# Reshaping a helical minibinder against N-acetylmuramic acid 6-phosphate etherase

The starting design was a 66-residue minibinder that laid two helices across a mostly helical surface of N-acetylmuramic acid 6-phosphate etherase from Bacillota. All structures and binding outcomes here were predicted by computer, not measured.

Target, possibly one domain of the enzyme: MIKLGKVYGNLMVDLKPTNIKLLDRAVRIVIYATSASEETANKYIKLSGYNPKVAIVMIKTGVSREKAEELLSKGEGFVTKAIKVFEMLKD

Starting binder: PPNDSPAERRARQDQEVLELVDAYSPGDAEISRRARREGLSDGEKEALPDRLFAEFEAGYAAIMAS

Predicted starting complex, target first:
Amino acid sequence: MIKLGKVYGNLMVDLKPTNIKLLDRAVRIVIYATSASEETANKYIKLSGYNPKVAIVMIKTGVSREKAEELLSKGEGFVTKAIKVFEMLKD
Amino acid sequence: PPNDSPAERRARQDQEVLELVDAYSPGDAEISRRARREGLSDGEKEALPDRLFAEFEAGYAAIMAS
Repeated sequence: MIKLGKVYGNLMVDLKPTNIKLLDRAVRIVIYATSASEETANKYIKLSGYNPKVAIVMIKTGVSREKAEELLSKGEGFVTKAIKVFEMLKD
Repeated sequence: PPNDSPAERRARQDQEVLELVDAYSPGDAEISRRARREGLSDGEKEALPDRLFAEFEAGYAAIMAS
């Protein structure tokens, strides 16, 4: 499982108090990084497969989940690099 | 504080927040690796995710104050 692009095994299936706390943090990170509304951040966390970096890339670039995952892979798991890859491909 | 325009400040802050996100690694493997490197007790390891998130939020506040 890739560190920040990973789907945590039981997170989506098991809503323990710890998982709820981690989900809240993931949503807050997306808000901080994108200035998105809480509603939008929650939507994109879910669409991303509960991965805040994927959600951030999706919001910042407008691409699908699958493309955002591809950009992050090319960026070695870094959001900053994923966005640079996206910008270079658009030039 | 830097001598940038409001637009330059927003762009700088936006980039710095993304860099902060990239530095933040709350996963179980990273928690275990850091706990081993720092010689943390079980109690300290259990508290590490909260500590790392507090460090992230402090970094965010510092960026937005700059």

On the binder's first helix, V17 rested on target A33, and V21 on target I29, K53 and I56. Binder D22 formed a salt bridge with target K53, lay against F78 and V79, and hydrogen-bonded to the V79 and T80 backbone and the T80 side chain.

On the second helix, D50 paired with target K21 and R25, while F53 covered target R25, R28 and I29. Binder F56, E57 and Y60 gathered around target Y32.

## Trial 1

The swaps were D to S at position 22, P to F at 49, D to R at 50 and F to L at 53. Three replaced interface residues described above, while P49 had only grazed target R25. Carrying them, the modelled complex appeared far less stable than the start.

Binder S22 kept only part of the hydrogen bonding, and L53 lost target I29. The pose shifted, with F49 reaching target L22 and R25. Binder R50 found no steady partner, plausibly repelled by the positive patch.

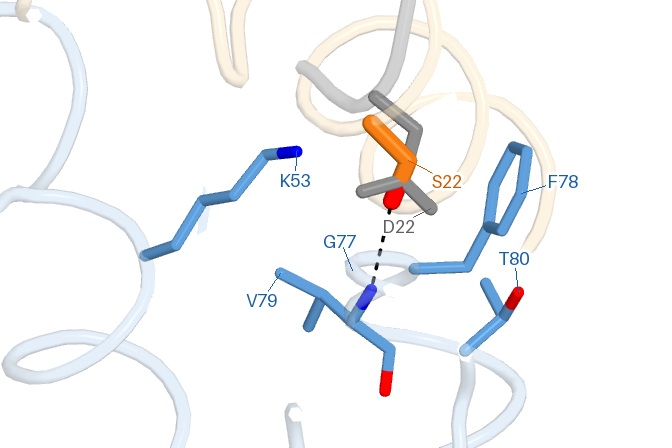
D to S at position 22, with the old side chain gray, the new one orange and target residues including K53, V79 and T80 blue. These views use one predicted model apiece and draw its polar contacts as dashes; the text counts only contacts that most of the models share.

## Trial 2

Next came D to F at position 22 and D to Y at 50, replacing the partners of target K53, K21 and R25. This binder was predicted to bind far more loosely than the start. It could not be placed reliably, perhaps because neither ring could replace a carboxylate's charge pairing.

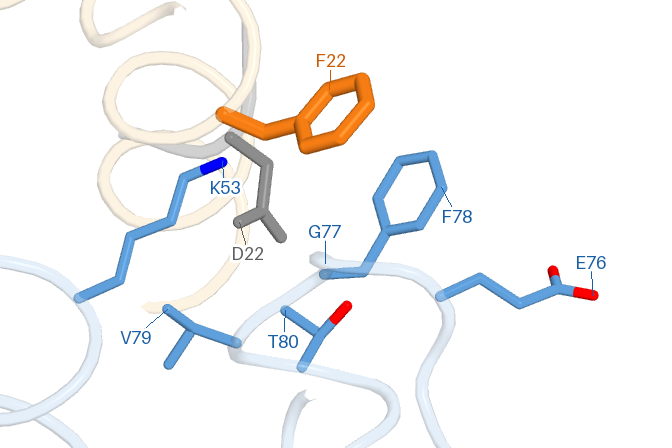
D to F at position 22, beside target K53, F78, V79 and T80.

## Trial 3

The same salt-bridging aspartates changed, D to F at position 22 and D to Q at 50, along with E to W at 30, off the interface. Following these swaps, predicted binding was greatly impaired. No dependable pose emerged, so the lost aspartates were only a likely explanation.

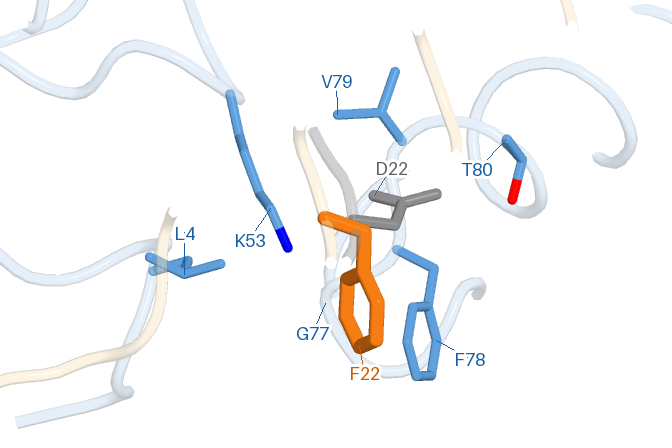
D to F at position 22, laid onto the earlier pose near target K53, F78 and T80.

## Trial 4

L to W at position 18 accompanied D to Y at 50, the partner of target K21 and R25. Binder L18 had lightly touched target A33, I56, K60, V79, T80 and I83. The modelled complex appeared less stable than the running best.

In a shifted pose, W18 settled on much of that patch and hydrogen-bonded to the target's A33 backbone. Binder Y50 merely leaned on target R25, suggesting that extra packing did not repay the lost salt bridges.

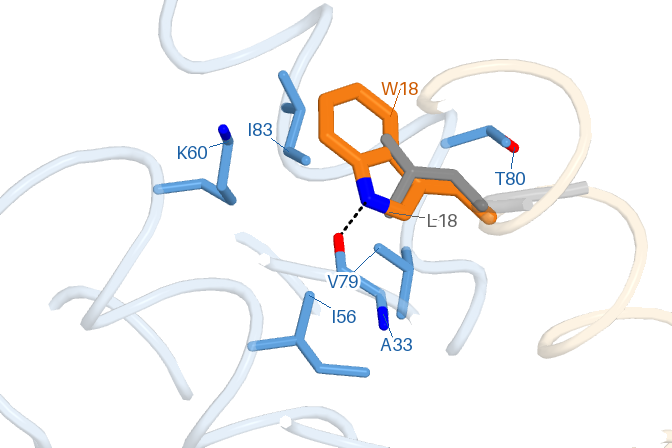
L to W at position 18, among target A33, K60, V79 and I83.

## Trial 5

This trial combined V to M at position 21, D to L at 22 and E to D at 30. The first two had shared target K53, and the third had no steady partner. Computed binding was far looser, with no trustworthy pose. Leucine resembles aspartate in size but lacks its hydrogen-bond acceptors, which may have been the problem.

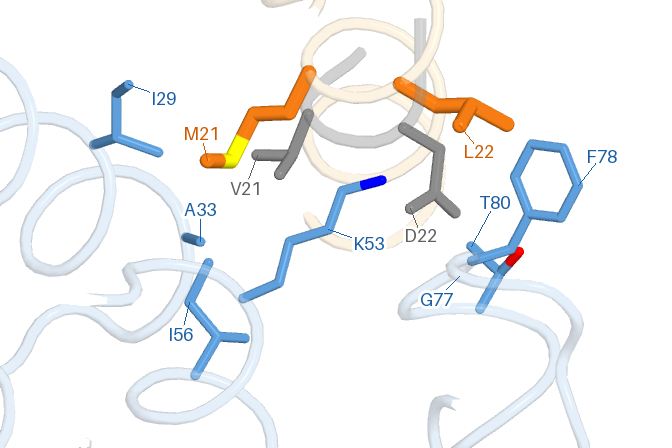
V to M at position 21 and D to L at 22, laid onto the earlier pose near target I29, K53 and T80.

## Trial 6

The swaps were L to D at position 18 and E to D at 19, both brushing target T80, and F to M at 53, over target R25, R28 and I29. The complex showed severely impaired predicted binding.

Binder D18 paired with target K60, D19 hydrogen-bonded to target T80, and M53 added target Y32. However, the pose moved and binder D50 lost its bridge to target R25, so the new contacts may have cost a better overall fit.

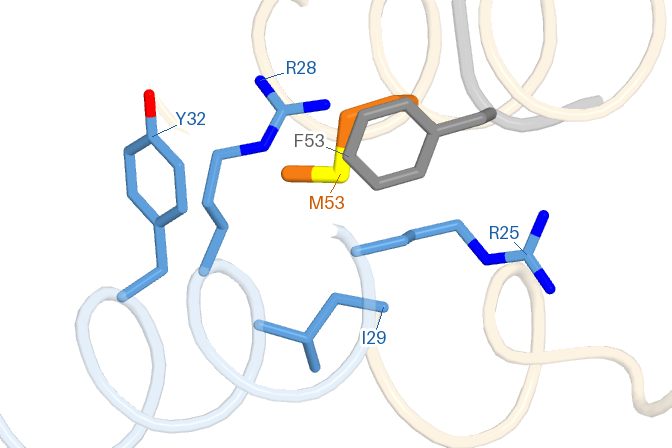
F to M at position 53, with target R25, R28, I29 and Y32.

## Trial 7

D to L at position 22 and D to E at 50 altered the salt-bridging aspartates. With them came G to E at 27, off the interface, and F to L at 56, on target I29 and Y32. The modelled complex appeared far less stable and had no reliable pose. As before, losing binder D22 was a likely contributor.

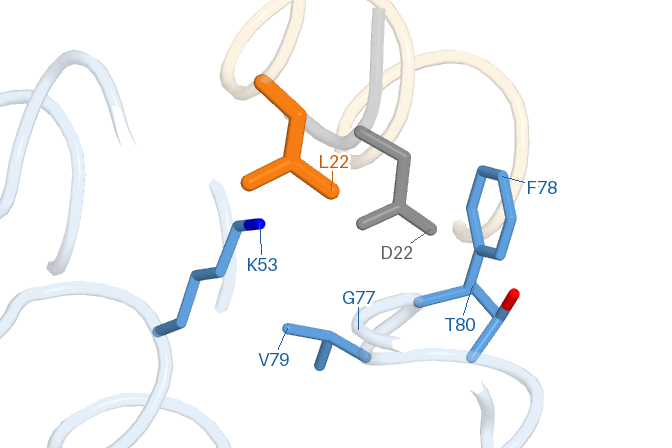
D to L at position 22, near target K53, F78, V79 and T80.

## Trial 8

V to S at position 17 changed a contact with target A33, and E to I at 57 replaced a hydrogen-bond partner of target Y32. The variant was predicted to bind more loosely.

Binder S17 only skimmed the surface, I57 lay against target Y32, and D22 lost its bridge to target K53. Either reduced packing or lost polar bonding could have been responsible.

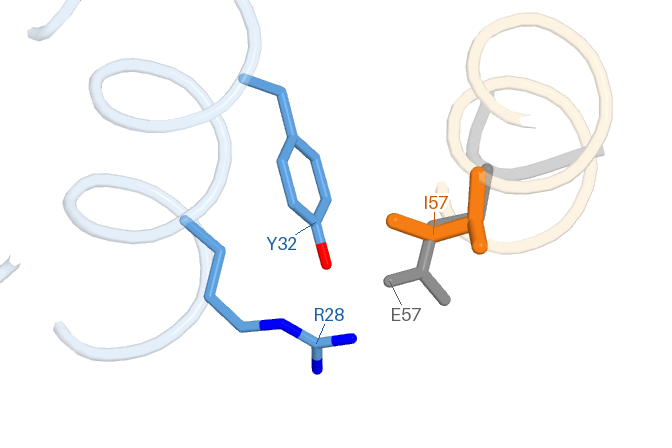
E to I at position 57, beside target R28 and Y32.

## Trial 9

L to F at position 18 enlarged a loosely seated residue near target V79, while V to A at 21 trimmed one resting on target I29, K53 and I56. Following both, predicted binding fell steeply.

Binder F18 pressed against target A33, I56, V79, T80 and I83, but A21 hardly reached the target. Bulk at 18 apparently could not substitute for bulk at 21.

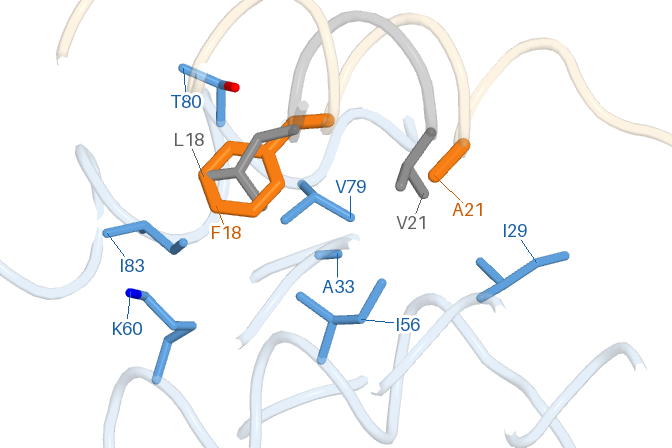
L to F at position 18 and V to A at 21, with target I29, A33, I56 and V79.

## Trial 10

L to Y at position 18, by target V79, came with F to L at 53, on target R25, R28 and I29. The modelled complex appeared less stable than the running best, still the start.

Binder Y18 engaged target K60, V79, T80 and I83, but L53 lost target I29. As in trial 6, the pose shifted and binder D50 lost its bridge to target R25, hinting that a ring at 53 helped seat the second helix.

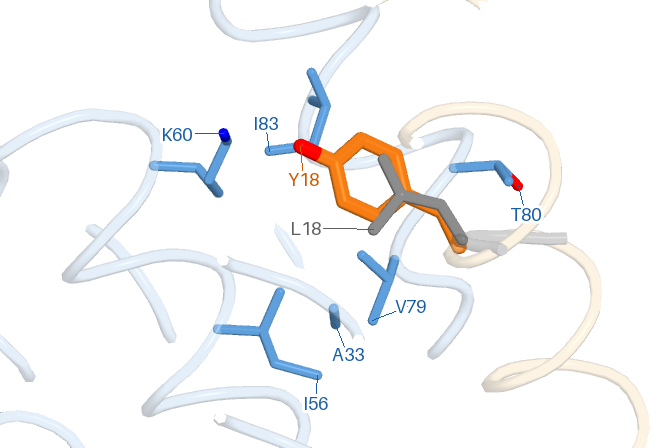
L to Y at position 18, among target K60, V79, T80 and I83.

## Trial 11

The swaps were S to F at position 25, which had grazed target K3, S to D at 32, which had no steady partner, and F to W at 53, over target R25, R28 and I29. This binder was predicted to bind more tightly and became the running best.

Binder F25 reached target Y8 and I29, with a backbone hydrogen bond to K53. Binder W53 kept the old ring's partners, and D32 stayed free. Added aromatic surface probably helped, though no swap was isolated.

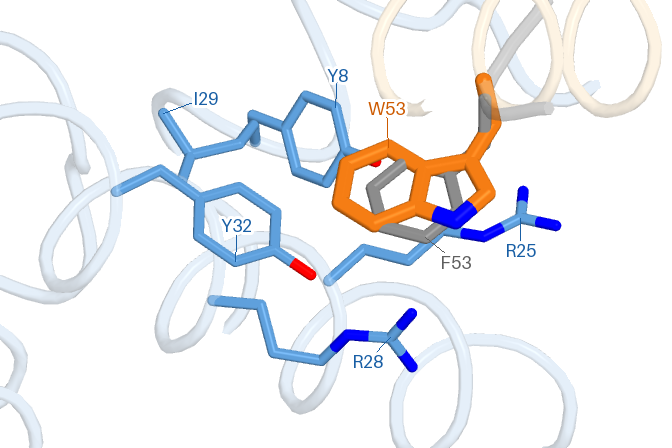
F to W at position 53, against target R25, R28 and I29.

## Trial 12

On that new background came V to I at position 21, resting on target I29, and P to E at 26, just touching target K53. Predicted binding improved, and both swaps were carried forward.

Binder I21 added target A33, E26 lay on target F78, and F25 settled against target P52 and K53, although V17 loosened its hold. The first helix seemed to fit more snugly around these swaps.

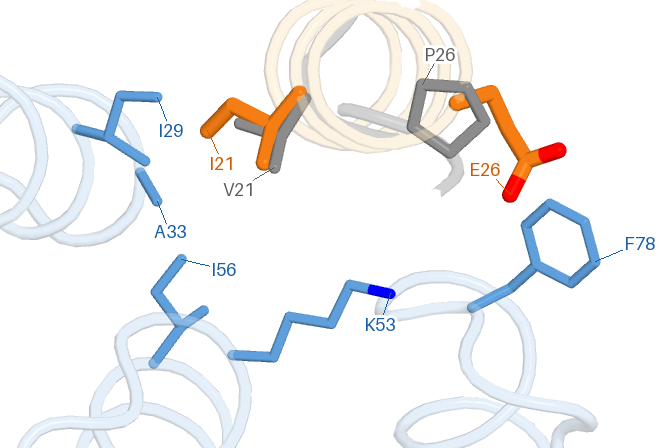
V to I at position 21 and P to E at 26, with target I29, A33, K53 and F78.

## Trial 13

This trial made D to E at position 14, Q to L at 15 and A to S at 23. Only Q15 had brushed the target, at T80. The modelled complex appeared about as stable as the running best, which was retained. Binder E14 grazed target K60 and the others made no steady contact, consistent with peripheral positions.

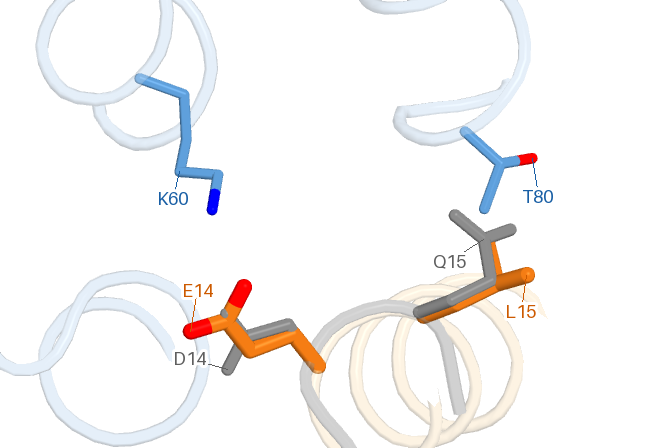
D to E at position 14 and Q to L at 15, near target K60 and T80.

## Trial 14

V to D at position 17 and Y to R at 60 changed neighbours of target Y32. F to D at 25 replaced the ring on target I29, P52 and K53, and E to W at 46 replaced a salt-bridge partner of target K21. Predicted binding was looser.

Binder D25 paired with target K53 but abandoned I29 and P52. Binder W46 moved to target T18, while R60 stayed on target Y32. The new salt bridge seemingly could not offset the losses.

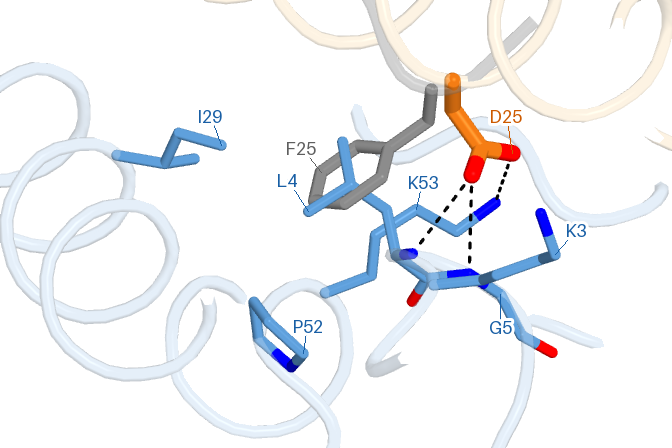
F to D at position 25, with target I29, P52 and K53.

## Trial 15

E to Y at position 19, near target T80, joined D to M at 22, bonded to target V79 and T80, and D to W at the unengaged position 32. The complex showed greatly impaired predicted binding.

Binder Y19 leaned on target T80, and W32 stayed free. Binder M22 retained the packing on target F78 and V79 without the hydrogen bonds, suggesting that those bonds were the aspartate's main contribution.

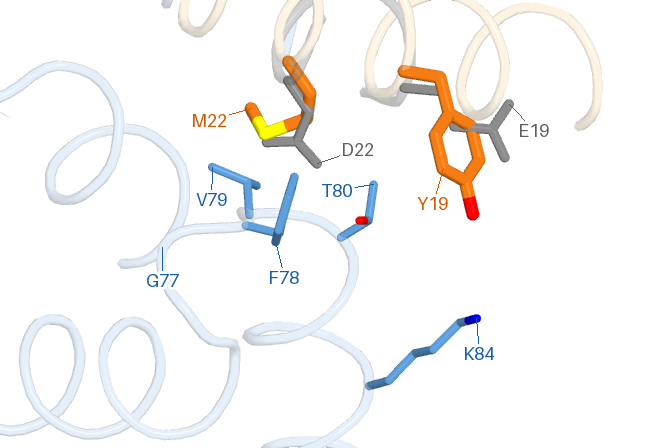
D to M at position 22 and E to Y at 19, beside target F78, V79 and T80.

## Trial 16

E to D at position 19 and D to T at 32 changed residues with little or no contact. E to Y at 46 replaced a partner of target K21, and F to L at 56 one of target I29 and Y32. Modelled stability was about unchanged, so the running best stayed.

Binder Y46 disengaged and L56 kept only target I29. New packing by binder V17 and E57 on target Y32 may have compensated.

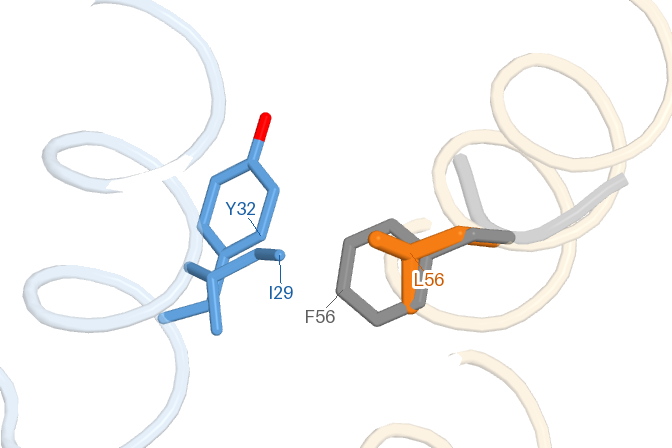
F to L at position 56, with target I29 and Y32.

## Trial 17

The swaps were L to I at position 18, near target V79, E to R at 46, F to M at 56 and E to P at 57. The glutamates had paired with target K21 and R28, and the ring had covered target I29 and Y32. The variant was predicted to bind more loosely.

Binder I18 gained packing, but both salt bridges vanished and M56 lost target I29. Proline may also have strained the helix.

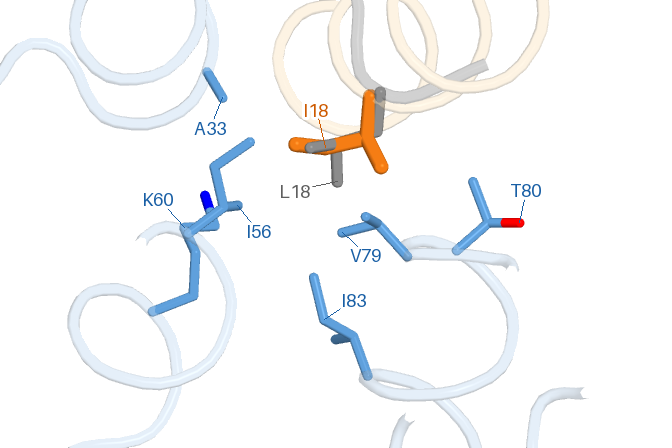
L to I at position 18, among target A33, V79 and T80.

## Trial 18

D to E at position 4, D to E at 14 and G to R at 27 changed residues without steady contacts, while P to E at 49 changed one skimming target R25. Predicted binding improved, and all four entered the running best.

Of these, only E49 engaged, forming a salt bridge with target K3. That pairing, or removing a proline from the helix, could explain the gain, although packing by binder V17, L18 and I21 also grew.

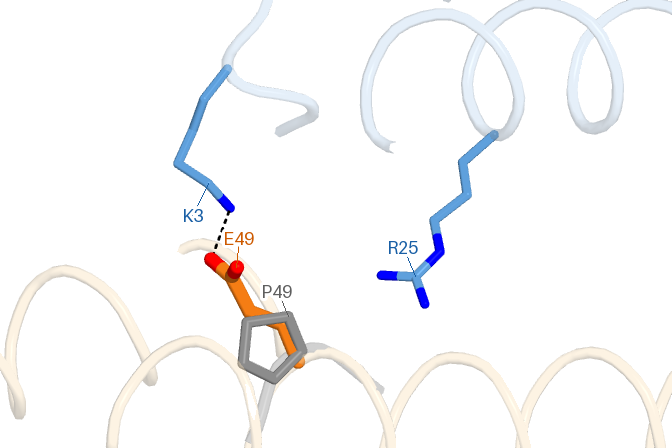
P to E at position 49, with target K3 and R25.

## Trial 19

F to Y at position 25 altered the ring on target M1, I29, P52 and K53, and E to Q at 26 the residue on target F78. The modelled complex appeared about as stable as the running best, which was kept. Of those contacts only target M1 was lost, suggesting that shape mattered more here than a hydroxyl or a charge.

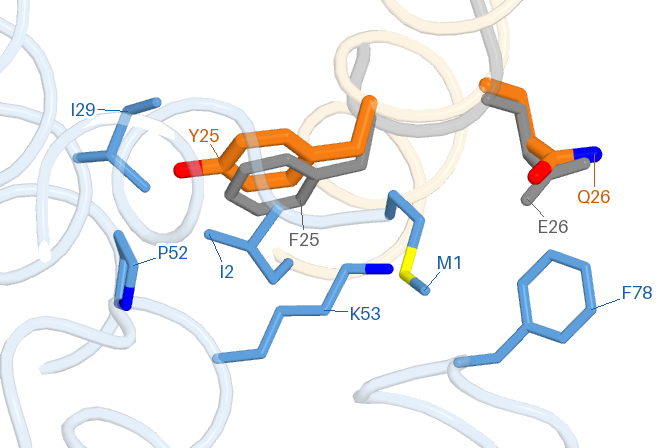
F to Y at position 25 and E to Q at 26, near target M1, I29, P52, K53 and F78.

## What the target wants

The best design came from trial 18, included the swaps of trials 11 and 12, and was predicted to bind far better than the start, with a confidently modelled interface.

Final binder: PPNESPAERRARQEQEVLELIDAYFERDAEIDRRARREGLSDGEKEALEDRLWAEFEAGYAAIMAS

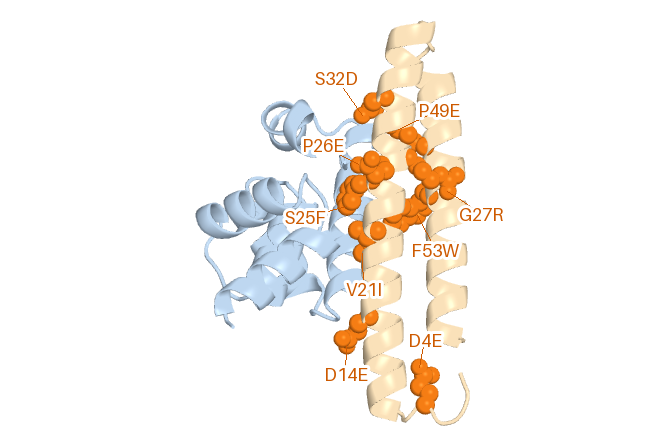
The final complex, with the target pale blue, the binder pale orange and side chains that differ from the start as orange spheres.

Most consistently, the predictions favored aspartate at binder position 22, hydrogen-bonded to target V79 and T80. Every variant lacking it fared far worse, although each carried other swaps. Around target I29 they favored isoleucine at binder position 21, phenylalanine or tyrosine at 25 and a large aromatic at 53. Binder V17, F56, E57 and Y60 surrounded target Y32, with leucine tolerated at 56 in one combination.

They also favored acids facing the target's basic residues: binder D50 toward target K21 and R25, E49 toward target K3, and E57 toward target R28. They disfavored combinations that removed D50, put small side chains at 21 or 25, made 17 polar or replaced L18, even when the replacement made new contacts.